User: The target is a bacterial HicB family antitoxin from a type II toxin-antitoxin system: MMKYKGYTAQIEIDEEADILFGKVVDIRDTITFQGDTVEELRQAFYDSVDDYLDWCQELETEMAAKS
The starting design is an antibody Fv: VH: QVQLVQSGAEVKKPGSSVKVSCKASGGTSRNYIISWVRQAPGQGLEWMGWIVTLYGTTNYAQKFQGRVIITADESSNTAYMELNSLKSEDTAVYYCAKDLGRVGPSSNYWIWGPLDIWGQGTMVTVSS VL: DIVLTQTPLSLPVSLGDQASISCRSSQSLLDSFSYSNLHWYLQKPGQSPKLLIYKVSDRYSGVPDRFSGSGSGTDFTLKISRVEAEDLGVYFCSQLDYYLKYTFGAGTKLELK
How does it sit on the target?

Model: All structures and binding effects here are computed predictions, not laboratory measurements. Numbering is sequential along each chain, and antibody residues are marked heavy or light.

In CDR-H3, heavy N108, W110 and W112 pair backbone to backbone with target strand residues Q34, T32 and T30. Heavy R102, Y109 and I111 meet the target helix carrying D51 and W55. The light chain lies against target E12, K23 and the R28–D29 loop.

User: What happens with heavy N108M + heavy I111Y + light N37Y?

Model: Heavy N108 pairs with target Q34, heavy I111 rests against target I31, Y52 and W55, and light N37 hydrogen-bonds to target T30. The variant ranks far worse than the parent, meaning the best design so far, which stays unless beaten. Heavy Y111 loses target W55, light Y37 moves to target I27 and R28, and heavy R102 loses its salt bridge to target E58. The tyrosines may be too bulky, though neither is isolated.

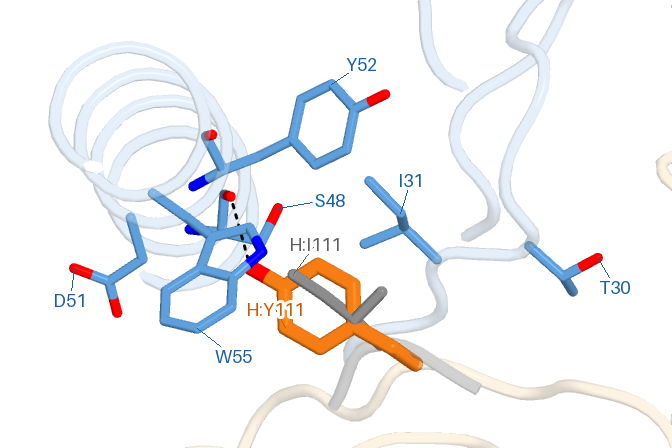
Heavy I111Y is shown with the old side chain gray, the new one orange, and target residues including I31, Y52 and W55 blue. Only one of the repeated predictions is pictured each time, with dashes for its possible hydrogen bonds; the text counts only contacts that most of the models share.

User: And heavy R102D?

Model: The arginine forms salt bridges with target D51 and E58 and lies against W55. The modelled interaction gets weaker. Aspartate makes no lasting contact, probably because it is short and repelled by this acidic helix.

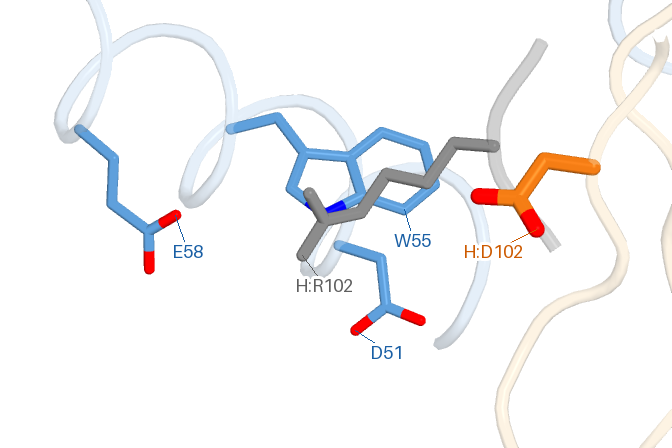
Heavy R102D appears beside target D51, W55 and E58.

User: What about light S36E + light N37K + light K55G?

Model: Light S36 touches target R28, light N37 bonds to target T30, and light K55 engages target R28 and D29. The variant is predicted to bind worse. Light K37 reaches target R28 through T30, but the other two positions disengage. Losing the salt bridge to target D29 may contribute.

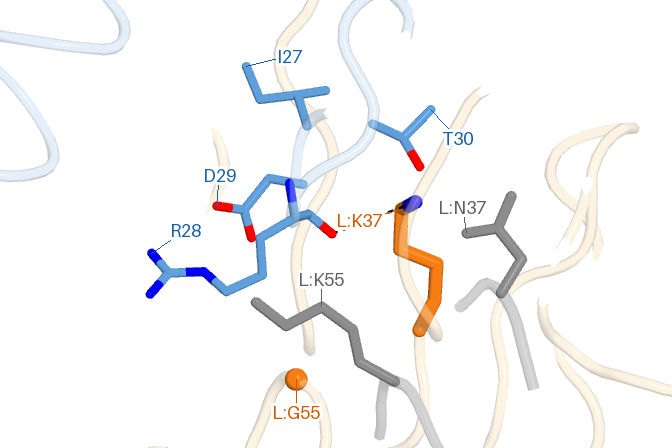
Light N37K and K55G are drawn with target R28, D29 and T30.

User: What does light S57G do?

Model: This CDR-L2 serine only grazes target R28. The variant ranks about the same, so the parent stays. Glycine grazes it too, suggesting the hydroxyl adds little here.

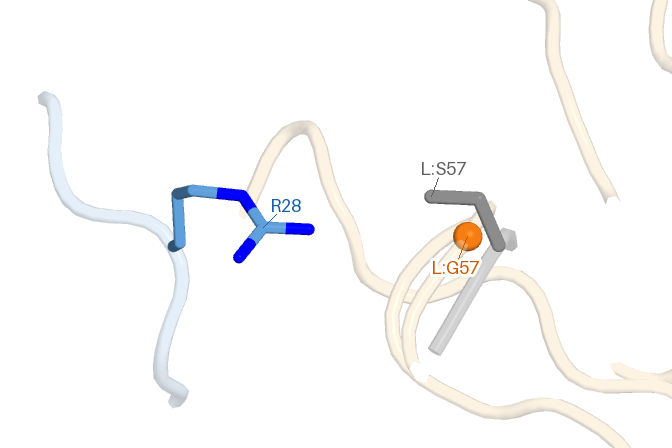
Light S57G is shown near target R28.

User: How about heavy N108H + heavy I111L + light F33H?

Model: Heavy N108 pairs with target Q34, heavy I111 covers target I31, Y52 and W55, and light F33 leans on target K23. Together the mutations are predicted to impair binding. Both heavy positions keep their partners, while light H33 trades target K23 for D26. These contacts do not clearly explain the decline.

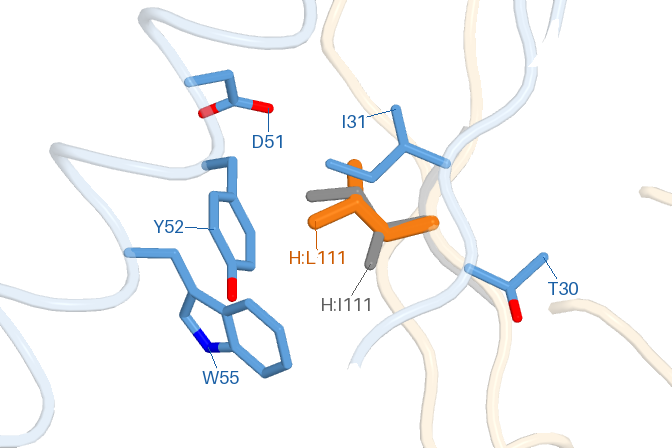
Heavy I111L appears with target I31, Y52 and W55.

User: And heavy N31R + heavy L100R + light Y35V?

Model: Neither heavy residue has a persistent contact, and light Y35 just brushes target I27 and R28. This variant is predicted to bind better and becomes the parent. Heavy R100 skims target W55, while the other two make no stable contact. Added positive charge may suit the acidic target, but no contact explains the gain or singles out a mutation.

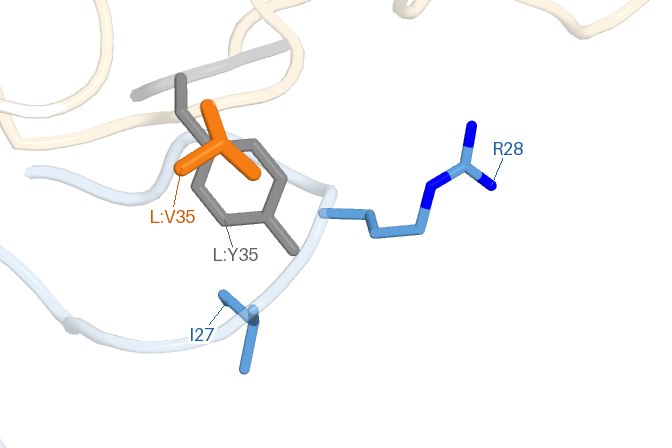
Light Y35V is drawn beside target I27 and R28.

User: What follows from heavy Y109F?

Model: The tyrosine nestles among target F33, D47, S48 and D51, hydrogen-bonding to D51. The variant ranks worse. Phenylalanine keeps the packing but lacks the hydroxyl, so the lost hydrogen bond is the likely cause.

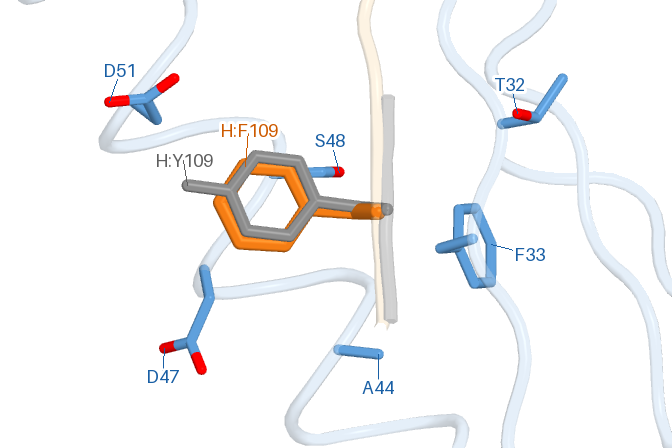
Heavy Y109F is shown among target F33, D47, S48 and D51.

User: What about heavy N108Y + light S36D + light D58Q?

Model: Heavy N108 pairs with target Q34. Light S36 bonds to the backbone of target R28, and light D58 forms a salt bridge with its side chain. The modelled interaction gets weaker. Heavy Y108 adds packing against target Q34, and light D36 takes over the salt bridge, perhaps a poor exchange for holding both backbone and side chain.

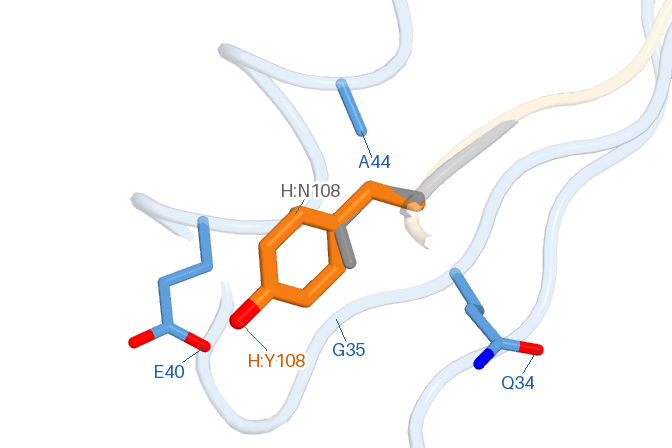
Heavy N108Y appears near target Q34, E40 and A44.

User: And heavy N108P + heavy W112H + light D58N?

Model: Heavy N108 meets target Q34, heavy W112 covers target T30 and T32, and light D58 pairs with target R28. This combination is predicted to bind worse. Backbone pairing survives, but heavy H112 loses the packing and hydrogen bond at target T32, and light N58 releases target R28. Either loss could outweigh the contacts gained elsewhere.

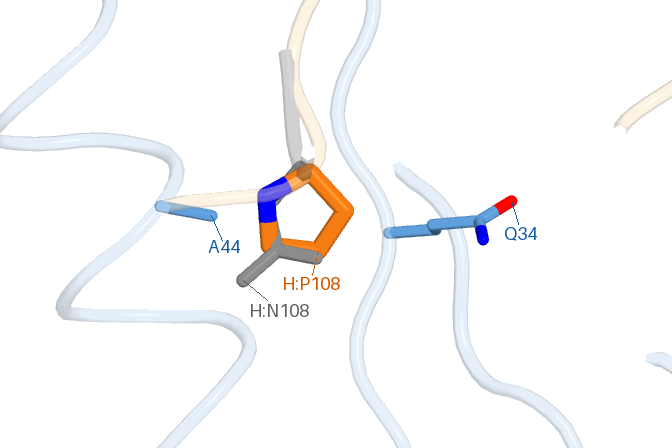
Heavy N108P is drawn with target Q34 and A44.

User: What does heavy L54I do?

Model: This CDR-H2 leucine has no regular target contact. Predicted binding is essentially unchanged, and the parent stays. Isoleucine makes none either, probably explaining the indifference.

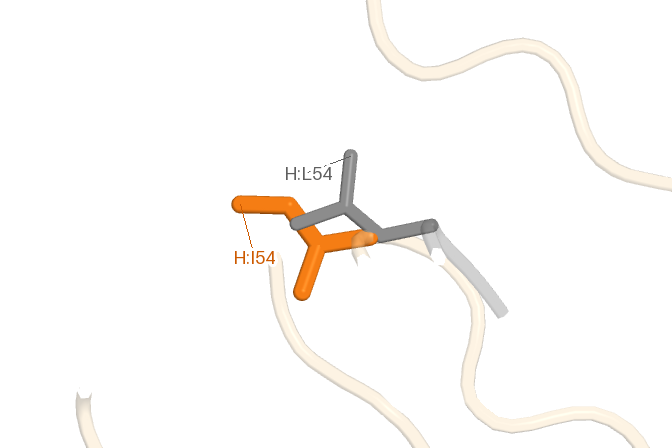
Heavy L54I is shown with no target residue close enough to draw.

User: How about heavy N108L + light S36P + light K55N?

Model: Heavy N108 pairs with target Q34, both light residues hold target R28, and light K55 also bridges to target D29. The variant ranks about level and is not kept. That bridge and the light S36 contacts disappear, but heavy L108 packs against target Q34 and E40, and light N55 and S57 bond to target R28. Gains may offset losses.

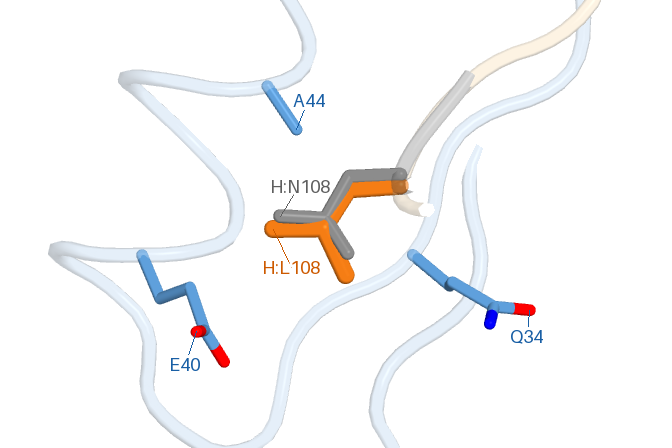
Heavy N108L appears beside target Q34, E40 and A44.

User: And heavy R100F + heavy I111V + light L96M?

Model: Heavy R100 skims target W55, heavy I111 spans target I31, Y52 and W55, and light L96 has no firm contact. The set is predicted to impair binding. Heavy F100 and light M96 only brush the target, heavy V111 retains just target I31, and heavy Y109 loses its hydrogen bond. Valine may be too short to reach the helix.

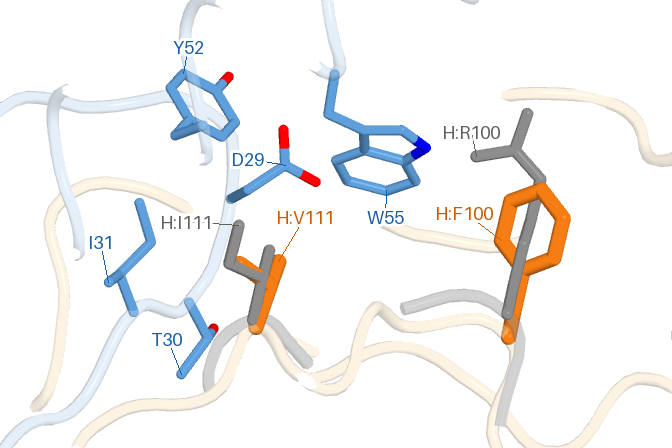
Heavy I111V and R100F are drawn with target I31, Y52 and W55.

User: What happens with heavy Y109L?

Model: The tyrosine sits between target F33 and the helix, bonded to target D51. The variant ranks far worse. No reliable bound arrangement emerges, so new contacts cannot be read. Losing both the flat ring and its polar tip plausibly costs more than losing the hydroxyl alone.

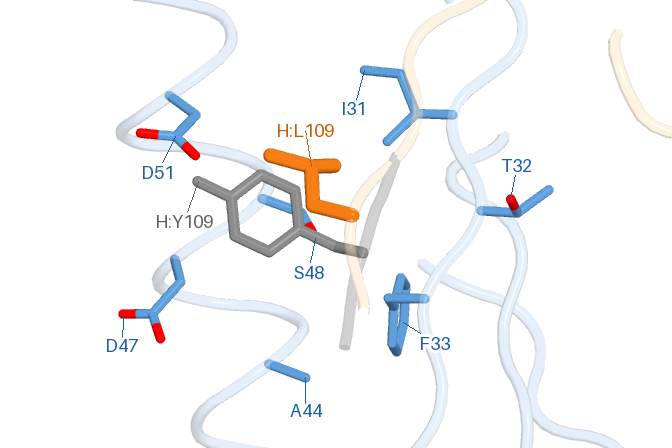
Heavy Y109L is shown with target F33, D47, S48 and D51.

User: What about heavy G104M?

Model: The glycine lightly touches target D51. The modelled interaction gets much weaker. Methionine packs against that aspartate, so lost contacts are not the explanation. The loop may need glycine's backbone freedom, or a side chain may crowd this polar spot.

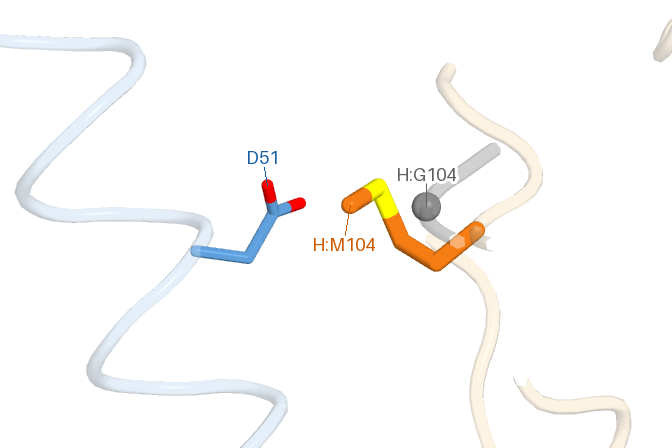
Heavy G104M appears next to target D51.

User: And heavy W110F?

Model: In the parent, this tryptophan holds target T32 through its backbone only. The mutation is predicted to improve binding and is carried forward. Phenylalanine makes the same bond, so the contacts leave the gain unexplained. A smaller ring may fit more easily beside the strand.

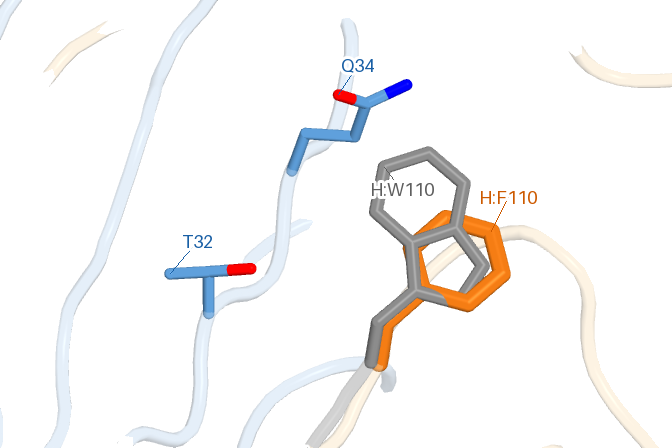
Heavy W110F is drawn beside target T32 and Q34.

User: How about heavy G104Y + heavy Y109W + light Y54T?

Model: Heavy G104 grazes target D51, heavy Y109 packs and bonds there, and framework residue light Y54 has no lasting contact. The variant is predicted to bind far worse. Its placement is too uncertain to assign contacts. Two enlarged side chains near target D51 may overcrowd the site.

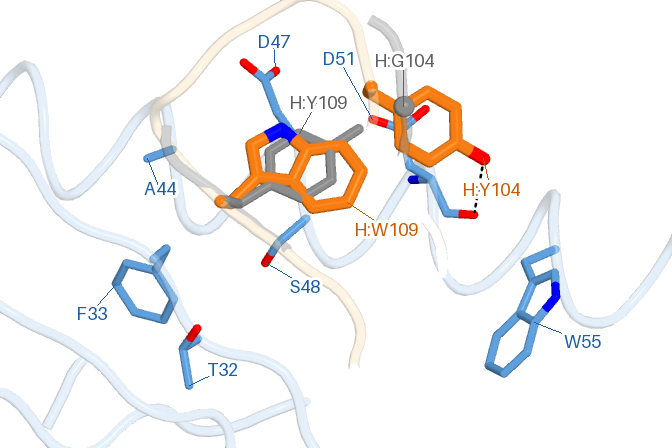
Heavy Y109W and G104Y appear with target F33, D51 and W55.

User: What does heavy R102A do?

Model: The arginine still engages target D51, W55 and E58. This variant ranks far worse. Alanine holds none of them, and the antibody shifts on the target. Since alanine brings no repelling charge, losing the arginine's reach and salt bridges seems costly in itself.

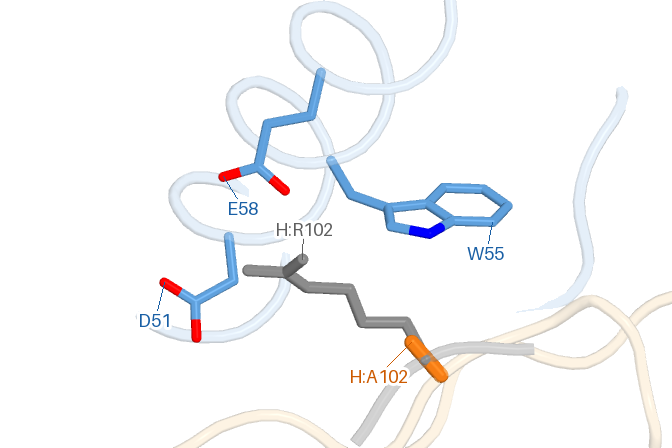
Heavy R102A is shown with target D51, W55 and E58.

User: And heavy Y109H + light F33Y + light N37S?

Model: Heavy Y109 bonds to target D51, light F33 rests on target Q10 and K23, and light N37 bonds to target T30. The ranking hardly moves, and the parent stays. Heavy H109 preserves the packing and hydrogen bond, suggesting another polar ring can serve. Light Y33 gains a bond to target Q10, possibly offsetting the one light S37 loses.

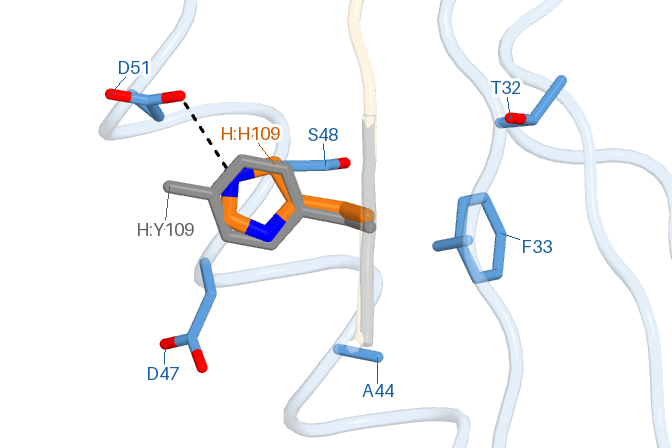
Heavy Y109H appears among target F33, D47, S48 and D51.

User: Which design is best overall?

Model: It carries heavy N31R + heavy L100R + heavy W110F + light Y35V and ranks far better than the start, with a confidently predicted interface: VH: QVQLVQSGAEVKKPGSSVKVSCKASGGTSRRYIISWVRQAPGQGLEWMGWIVTLYGTTNYAQKFQGRVIITADESSNTAYMELNSLKSEDTAVYYCAKDRGRVGPSSNYFIWGPLDIWGQGTMVTVSS VL: DIVLTQTPLSLPVSLGDQASISCRSSQSLLDSFSVSNLHWYLQKPGQSPKLLIYKVSDRYSGVPDRFSGSGSGTDFTLKISRVEAEDLGVYFCSQLDYYLKYTFGAGTKLELK

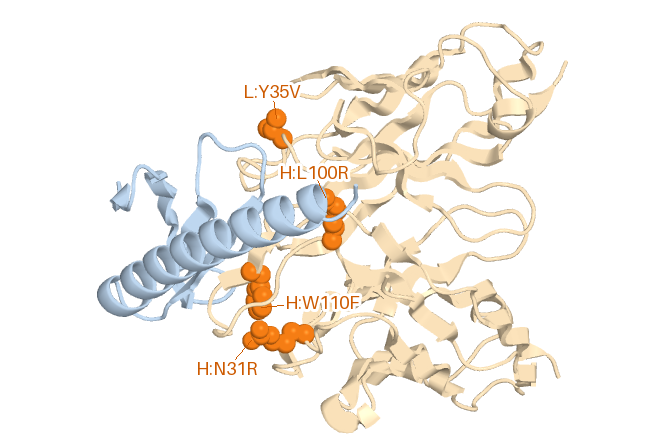
The final complex shows the target in pale blue, the binder in pale orange, and side chains that differ from the start as orange spheres.

User: What does this target want from a binder?

Model: The predictions favor a CDR-H3 that pairs with the target strand from T30 to Q34 while gripping the neighbouring helix. The clearest preferences are arginine at heavy 102 for target D51 and E58, a ring that hydrogen-bonds to target D51 at heavy 109, glycine at heavy 104, and phenylalanine over tryptophan at heavy 110.

Combined mutations suggest, less firmly, keeping heavy I111 on the target's hydrophobic I31, Y52 and W55 patch, heavy W112 over target T30 and T32, and acidic light D58 beside target R28. Heavy R31, heavy R100 and light V35 are favored only as a group.

The predictions argue against removing the charge and reach of heavy R102, stripping the polar group or ring from heavy 109, and adding bulk at heavy 104.